A surface that places charged side chains beside exposed apolar ones sets a binder two tasks: it must cover the apolar groups, and it must compensate any charge from which it displaces water. The site considered here, on a CMP/dCMP-type deaminase domain-containing protein from Streptomycetaceae, is of this kind, with largely apolar strand residues bordered by glutamates on loops and a helix. The binder is an antibody Fv. All structures and binding effects described here are computed, and none is measured.

The target sequence is: MFDNQLPPGVGAALQRPGREPMTAVSAHTTLVDLHPAVTALLDRTEPAMRSVFHGRCPDAVLLSEVAVEAEASLAAEGVHDPDHEAVLDRMRHLLRGAALAAILLREPNDPAHERPIPPCSSCAPALADLGVTILEVPAS

The starting Fv is: VH: QVQLVQSGAEVKKPGASVKVSCKAFGYSFLQYQIHWVRQAPGQGLEWVGWIEPLLSQTRYAQKFQGRVTMTRDTSISTAYMELSRLRSDDTAVYYCARFGNRRHKYLDSWGQGTMVTVSS VL: DIQMTQSPSSVSASVGDRVTIACQASQYIGNYLNWYQQRPGKAPQLLIYAADLLQSGVPSRFSGSGSGTDFTLTINSLQPEDFATYYCQQSYEDPRTFGGGTKLEIK

Structure prediction before any mutation:
Amino acid sequence: MFDNQLPPGVGAALQRPGREPMTAVSAHTTLVDLHPAVTALLDRTEPAMRSVFHGRCPDAVLLSEVAVEAEASLAAEGVHDPDHEAVLDRMRHLLRGAALAAILLREPNDPAHERPIPPCSSCAPALADLGVTILEVPAS
Amino acid sequence: QVQLVQSGAEVKKPGASVKVSCKAFGYSFLQYQIHWVRQAPGQGLEWVGWIEPLLSQTRYAQKFQGRVTMTRDTSISTAYMELSRLRSDDTAVYYCARFGNRRHKYLDSWGQGTMVTVSS
Amino acid sequence: DIQMTQSPSSVSASVGDRVTIACQASQYIGNYLNWYQQRPGKAPQLLIYAADLLQSGVPSRFSGSGSGTDFTLTINSLQPEDFATYYCQQSYEDPRTFGGGTKLEIK
């Protein structure tokens, strides 16, 4: 289905109260350029427990976009060159009340197509650390 | 190249419903919202709402709330807008457009438009 | 809801002229202001986003300026193909709202 350089077909949506939803699908490339604070957070997962797609899932892409927002928010308050914990702390604020849902993406006739899935073993601890609720069923 | 192709013109009577389709080509359909914008003859542009196609999340302008439903079929990369209880002042060209950048928040590709005429 | 006011509603100008179109928001929208061009019988096309950034393929004779509530679209050295209606649109919040349009007629 997928070669070893691409994550499985997964789509993810991040919902924040009062904000537009953010969506991403699994990257087609082998590299995802994540914000360093997000990379550092993901790397806290023990290497043996990491997903084979460590740092390449759509959840990580969405968190990286929030990290960019967090850094911009800090800069607007006069905080420049924040360390990773400052970025993560701001992300926890920006993610207050946030929820993430993910689904499998397969061929249209595949019964697994669009089924809810949990975050991968690399992203699950990171999402928990940031206080993001995981939805087992996509919002209607 | 990104392309949105809409269904053909419709003529309806007051009180009926219409469902307009918008088929996407040339990009990852699930990654971008589709916005719907209408234009009455000789008038300006009016935003109807958007659908986020991964989870079918929607937002509608208040004047359409309760009469519009936006859906999608991910297997054919198609978005739909259904407007019910049609009135003569719903006569307009209905456009779908891709929300091409969530940082700068612009509509970068538009369908050709679907004329909906409501007349008795 | 944020109201967008465009002026003038129409303008007649000659090839080579400089034309300016104003757009005012009823409240602060930062730089979340887009300009669309709509030629007769065609769908709108994105021209300018973030108040002053040109979309790819847009000629340099088009420029945008402004922030906050007051914005301007300028066309330098008007060409025959610029005959169209121009709409501003705020993308600061839902509902997205458009200006009433400015119809540019070439003399």
């Amino acid at each position: 289905m997928f070669d070893n350089q691409l994550p499985p077909g997964v789509g993810a949506a991040l919902q924040r109260p009062g904000r537009e939803p953010m969506t991403a699908v699994s990257a087609h490339t082998t590299l995802v350029d994540l914000h360093p604070a997000v990379t550092a957070l993901l790397d806290r997962t023990e290497p043996a427990m990491r997903s084979v797609f460590h740092g390449r899932c759509p959840d990580a892409v969405l968190l990286s976009e929030v990290a960019v927002e967090a850094e911009a928010s800090l800069a607007a308050e006069g905080v420049h060159d924040p360390d990773h914990e400052a970025v993560l702390d701001r992300m926890r604020h920006l993610l207050r009340g946030a929820a993430l849902a993910a689904i499998l993406l397969r061929e249209p006739n595949d019964p697994a197509h669009e089924r809810p899935i949990p975050p991968c073993s690399s992203c699950a601890p990171a999402l928990a650390d940031l206080g993001v609720t995981i939805l087992e069923v996509p919002a209607s | 190249q990104v392309q949105l192709v809409q269904s053909g013109a419709e003529v309806k009577k007051p009180g009926a419903s219409v469902k307009v389709s918008c088929k996407a080509f040339g990009y990852s359909f699930l990654q971008y919202q589709i916005h719907w914008v209408r234009q009455a003859p000789g008038q300006g542009l009016e935003w109807v709402g958007w659908i986020e196609p991964l989870l079918s999340q929607t937002r509608y302008a208040q004047k359409f709330q309760g009469r519009v439903t936006m859906t999608r079929d991910t297997s054919i990369s198609t978005a739909y807008m259904e407007l019910s209880r049609l009135r003569s002042d719903d006569t307009a060209v209905y456009y779908c457009a891709r929300f091409g950048n969530r940082r700068h928040k612009y509509l970068d590709s538009w369908g050709q438009g679907t004329m909906v005429t409501v007349s008795s | 809801d944020i109201q967008m006011t465009q002026s003038p509603s129409s303008v007649s100008a000659s090839v080579g002229d400089r034309v300016t179109i104003a757009c005012q928001a009823s409240q602060y929208i930062g730089n979340y202001l887009n300009w669309y061009q709509q030629r007769p019988g065609k769908a709108p096309q994105l021209l300018i986003y973030a108040a002053d950034l040109l979309q790819s393929g847009v000629p340099s004779r088009f420029s945008g300026s402004g922030s906050g509530t007051d914005f301007t679209l300028t066309i330098n050295s008007l060409q025959p193909e610029d005959f169209a209606t121009y709409y501003c649109q705020q993308s600061y919040e839902d509902p997205r709202t458009f200006g009433g349009g400015t119809k540019l007629e070439i003399k």

Binder residues carry the prefix H: or L: for the heavy or light chain and are numbered sequentially along each chain, while target residues have no prefix. Each trial modifies the current lead, the best design so far, which at first is the starting Fv.

The first trial makes the replacements H:E52L/H:L54E in CDR-H2, and the predicted outcome is a large decline in binding. In the lead, H:E52 rests against P21 and T23, while H:L54 covers a strand surface formed by G11, A12, A13, T23 and I103. The variant cannot be placed reliably on the target. A carboxylate would probably be costly to bury on that mostly apolar patch, although neither replacement is tested alone.

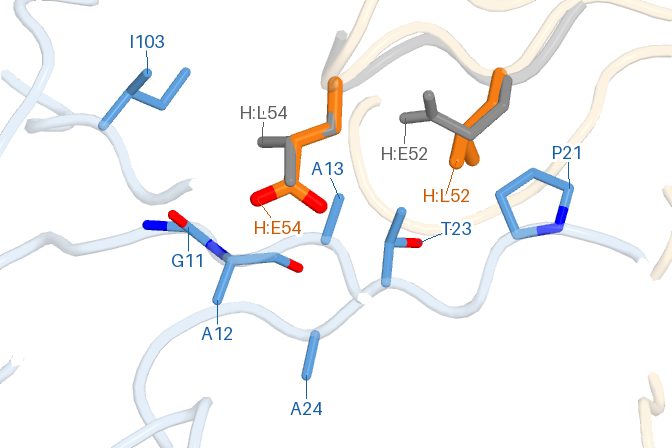
H:E52L/H:L54E is laid onto the lead's pose near G11, A12, A13, P21, T23 and I103, with old side chains gray, new ones orange and target residues blue. Here and below, any dashes link polar atoms that lie close in one sampled model; only those that persist from model to model count as bonds in the text.

H:E52M/H:L54I, when placed in the current lead, shifts predicted binding unfavorably. The new contacts are uncertain. Position 54 stays apolar here, so the cost may lie in the β-branched shape of isoleucine, in the loss of glutamate beside P21 and T23, or in both.

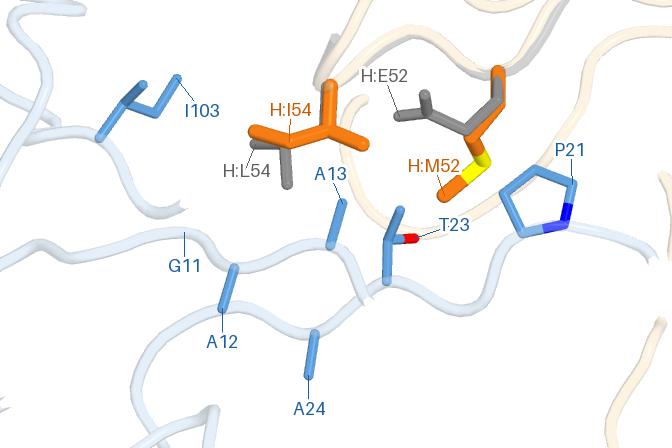
H:E52M/H:L54I is superimposed on the lead's pose beside A12, A13, P21, T23 and I103.

For H:F99Q, in CDR-H3, the prediction is that binding is down. The phenylalanine lies against E20, and no dependable pose emerges with glutamine. A flexible amide may support the glutamate's methylene groups less well than a broad ring does.

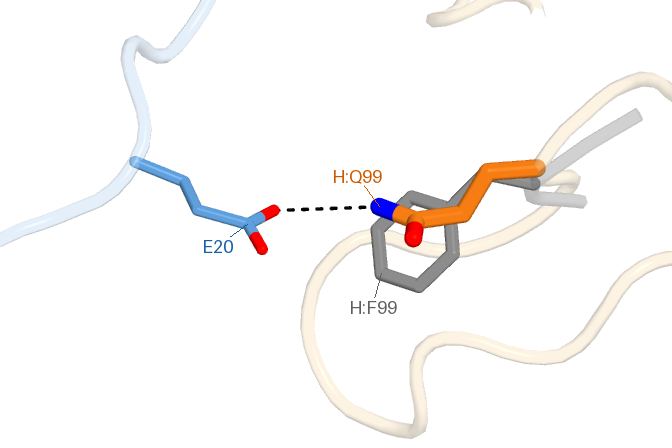
H:F99Q is shown with E20.

What H:L30N does to modelled binding is reduce it sharply. This CDR-H1 leucine meets L105 in a target loop. Although the variant's arrangement is unresolved, a shorter, polar asparagine would plausibly forfeit the hydrophobic pairing of the leucines.

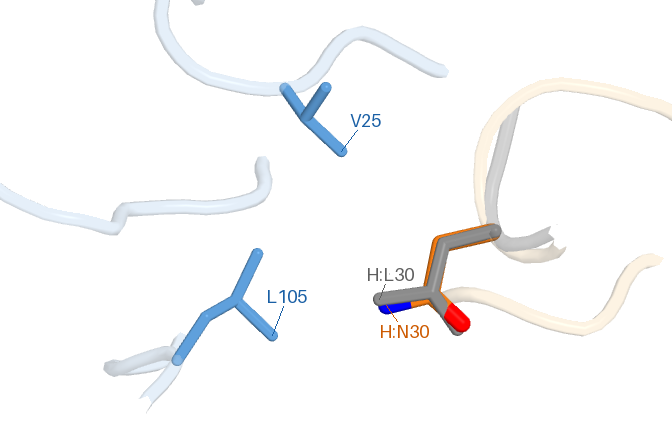
H:L30N is laid onto the lead's pose near V25 and L105.

The next trial introduces H:W50M/H:K105N/L:R96N, and the computed result is a steep decline in binding. In the lead, H:W50 sits against P21, H:K105 grazes E20, and L:R96 of CDR-L3 forms a salt bridge with E20. The variant has no trustworthy pose, but it removes both an aromatic face from the proline and positive charge from around the glutamate, either of which could matter.

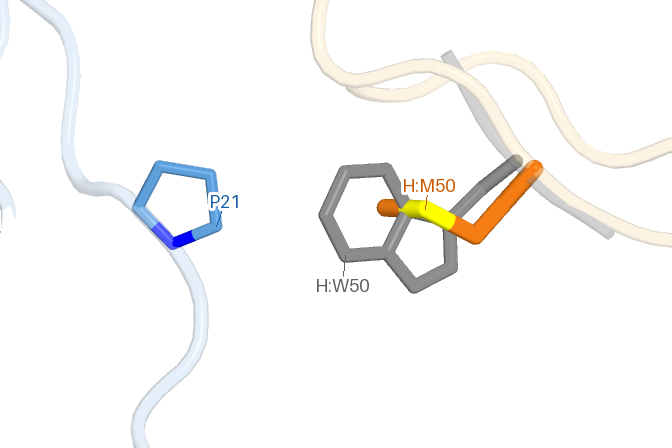
H:W50M is overlaid on the lead's pose next to P21.

Placed in the current lead, H:Q57T/H:R102K moves expected binding strongly for the worse. H:Q57 contacts Q15 and P21, while H:R102 lies on M22, hydrogen-bonds to the T23 backbone and pairs with E65. Where the new side chains sit is unclear. Threonine has less reach than glutamine, and lysine keeps arginine's charge without its planar array of donors, so both may fit poorly.

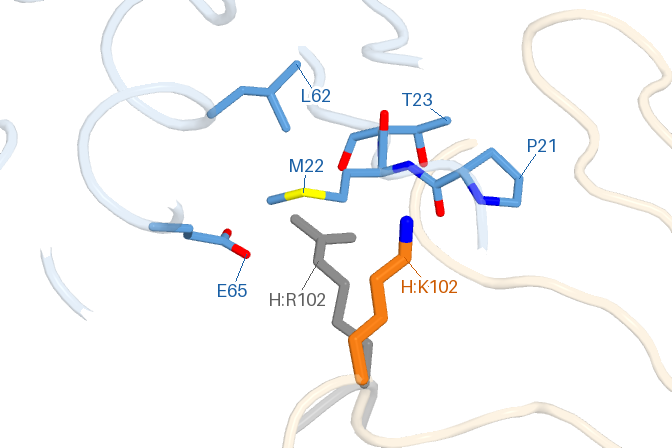
H:R102K is set onto the lead's pose among M22, T23 and E65.

With H:L30W, predicted binding is down. No credible pose shows what succeeds the leucine's contact with L105. Taken with the asparagine result, this suggests that position 30 prefers an apolar side chain of moderate size, and that extra bulk costs less than polarity.

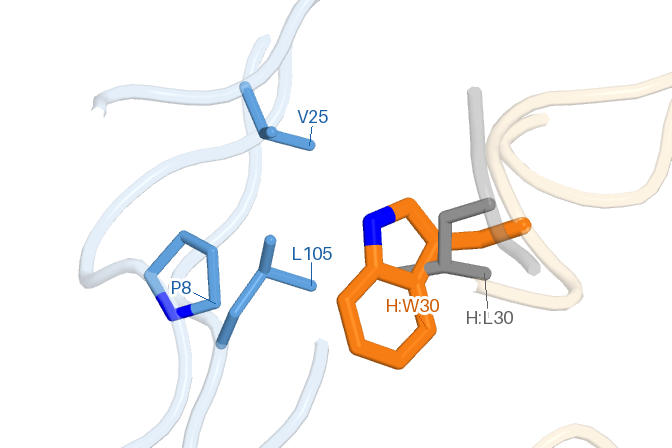
H:L30W appears with P8, V25 and L105.

The effect of H:S28T/H:Q31E/H:R102F is to lower computed binding greatly. In the lead, H:S28 only brushes V25, H:Q31 leans on it, and H:R102 pairs with E65. The variant's placement is indeterminate. Adding an acid beside a valine while removing the partner of E65 could be unfavorable, but the contributions cannot be separated.

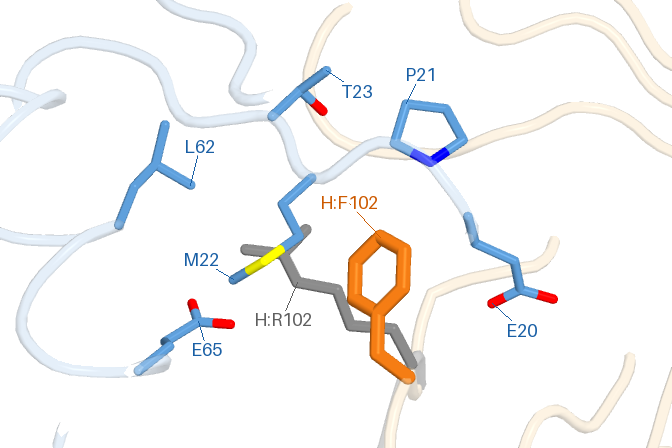
H:R102F is laid onto the lead's pose near M22, T23, L62 and E65.

The binder next receives H:L30I/H:R102T, and the predicted outcome is a decline. With no settled geometry, the explanation is only an inference: isoleucine alters the shape presented to L105, and threonine can neither form the salt bridge with E65 nor easily match arginine's reach across M22.

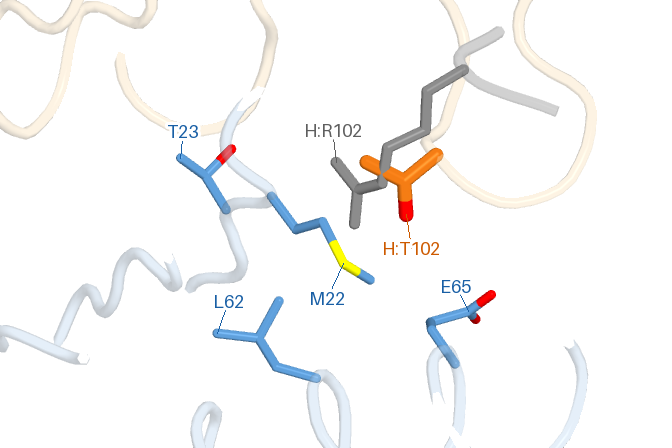
H:R102T is drawn with M22, T23, L62 and E65.

H:W50H/H:L54N/H:F99W gives modelled binding a large unfavorable shift. The original residues cover P21, the strand patch around A12 and I103, and E20, respectively, and their successors cannot be located with confidence. As with H:L54E, a polar group at position 54 accompanies a heavy loss, though the altered rings may share responsibility.

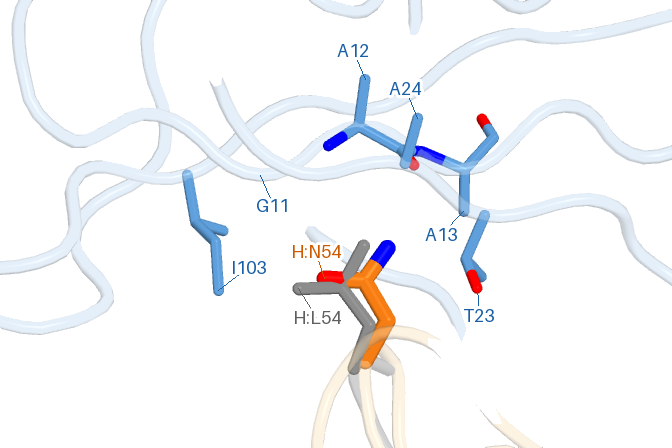
H:L54N is superimposed on the lead's pose by G11, A12, A13, T23 and I103.

For H:E52I/H:L55I/L:R96Y, expected binding is far down. In the lead, H:E52 touches P21 and T23, H:L55 lies on A13 and I103, and L:R96 pairs with E20. The variant yields no reliable complex. Tyrosine cannot preserve the salt bridge, and β-branched side chains may suit CDR-H2 poorly. The starting Fv remains the current lead.

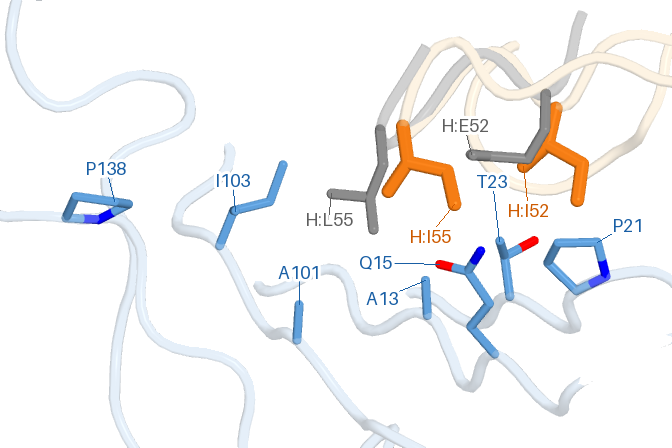
H:E52I/H:L55I is shown with A13, Q15, P21, T23 and I103.

What L:D94Y does to predicted binding is improve it. The CDR-L3 aspartate holds a negative charge close to E20, whereas tyrosine lies against that glutamate and hydrogen-bonds to it. The gain belongs to this single replacement, and probably reflects both relief of repulsion and the new contact. The variant becomes the current lead.

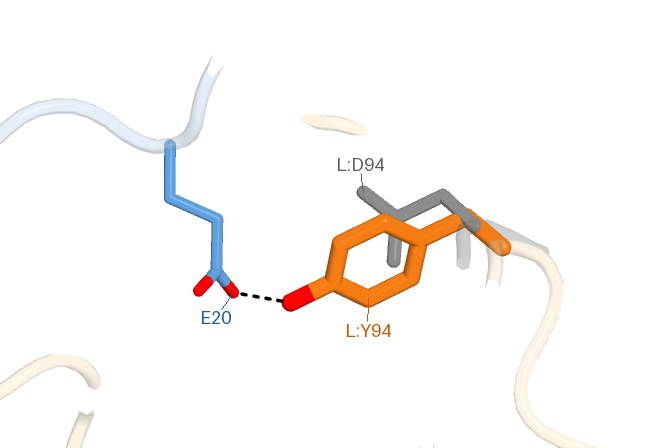
L:D94Y is shown beside E20.

H:S28T/H:Q33L/H:R102F is then introduced, and the computed outcome is an improvement. H:T28 loses the marginal contact with V25. H:L33 settles against E20, where glutamine only skims E20 and P21. H:F102 stays on M22, a suitable partner for an aromatic ring, but gives up arginine's bonds to T23 and E65. The neighboring H:R103 now forms a salt bridge with E65, H:W50 gains contact with E20, and H:K105 approaches the like charge of R19.

H:S28T/H:R102F also appears in the earlier, heavily penalized trial with H:Q31E, so its value seems to depend on context. The difference could come from keeping H:Q31, adding H:L33 or having L:Y94 in place. All three replacements are carried forward.

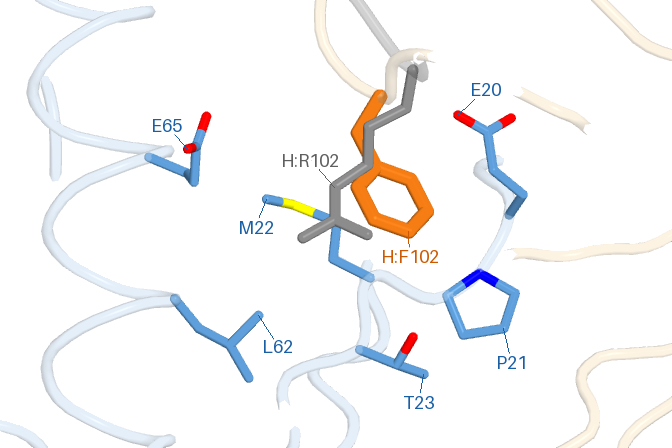
H:R102F is drawn among E20, P21, M22, T23 and E65.

H:Q31K/H:F99L, placed in this lead, shifts predicted binding unfavorably. H:K31 retains the backbone hydrogen bond to T23 and the contact with V25, and H:L99 still meets E20. The unchanged contacts do not explain the loss, and the lead is retained.

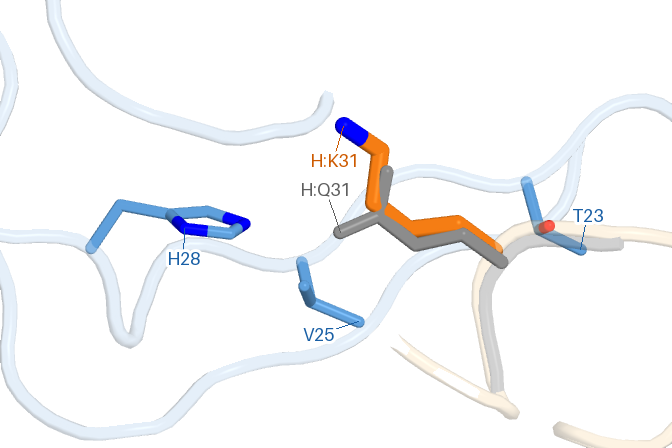
H:Q31K appears with T23, V25 and H28.

With H:E52A/H:F99Q/H:Y106E, modelled binding is down. H:A52 keeps P21 but no longer reaches T23, H:Q99 exchanges packing against E20 for a hydrogen bond, and position 106 makes no persistent contact in either form. New contacts of H:T28 with V25 and H:K105 with E20 evidently do not compensate. The result agrees with that of H:F99Q alone, and the variant is set aside.

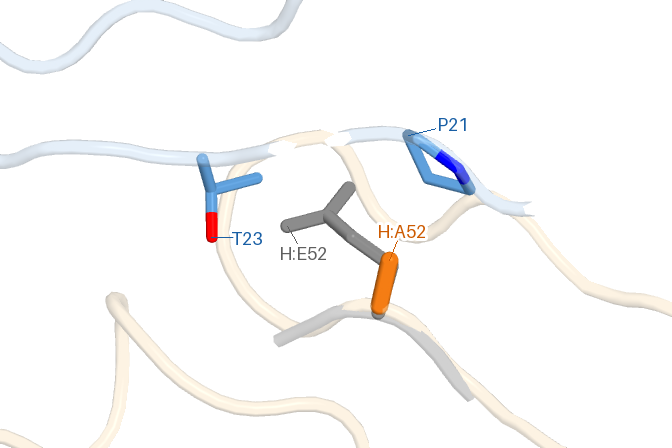
H:E52A is shown with P21 and T23.

The effect of H:N101S/L:Y92D is to improve expected binding. Neither position, in CDR-H3 and CDR-L3 respectively, touches the target consistently before or after replacement, so the contacts offer no explanation, although an indirect effect on loop shape is possible. Both replacements are kept.

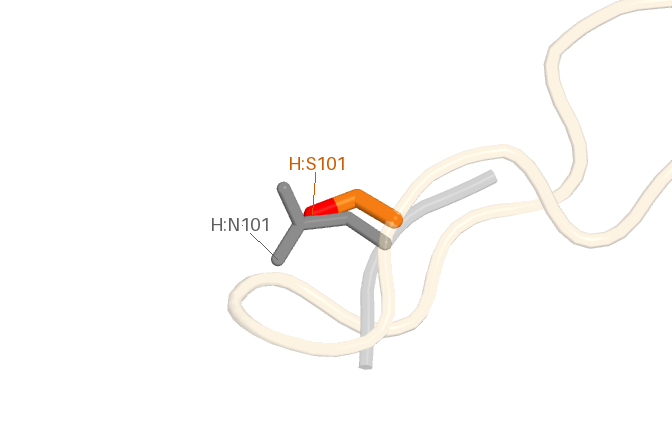
H:N101S is shown with no target residue near enough to draw.

The best design overall thus carries H:S28T/H:Q33L/H:N101S/H:R102F/L:Y92D/L:D94Y. It is predicted to bind far better than the starting Fv, and its interface is modelled with confidence.

Its sequence is: VH: QVQLVQSGAEVKKPGASVKVSCKAFGYTFLQYLIHWVRQAPGQGLEWVGWIEPLLSQTRYAQKFQGRVTMTRDTSISTAYMELSRLRSDDTAVYYCARFGSFRHKYLDSWGQGTMVTVSS VL: DIQMTQSPSSVSASVGDRVTIACQASQYIGNYLNWYQQRPGKAPQLLIYAADLLQSGVPSRFSGSGSGTDFTLTINSLQPEDFATYYCQQSDEYPRTFGGGTKLEIK

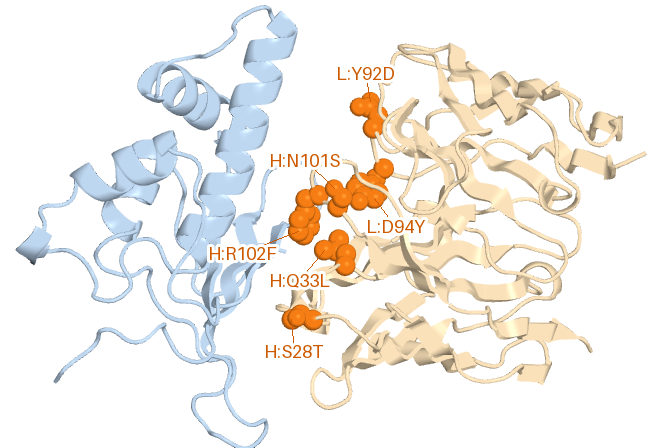
The final complex shows the target in pale blue, the binder in pale orange and the side chains that differ from the start as orange spheres.

The predictions favor a binder that surrounds E20 with complementary groups: packing from H:L33, H:W50 and H:F99, a hydrogen bond from L:Y94, and positive charge from L:R96 and H:K105. Across the apolar surface that includes A12, A13, V25, I103 and L105, they favor leucines at H:30, H:54 and H:55. Polar H:Q31, H:E52 and H:Q57 line the region around Q15, P21 and T23, though these positions, like H:54 and H:55, are varied only in combination. Phenylalanine at H:102 suits M22 in a setting where H:R103 supplies the countercharge for E65, and the framework extends the interface through H:R72 with E114 and H:S75 with P108.

The computed results argue most directly against an acid at L:94 beside E20, a small polar or very bulky residue at H:30, and an amide in place of the ring at H:99. More tentatively, they discourage polar side chains at H:54 and the removal of a positive partner from E20 or E65 when no other takes its place.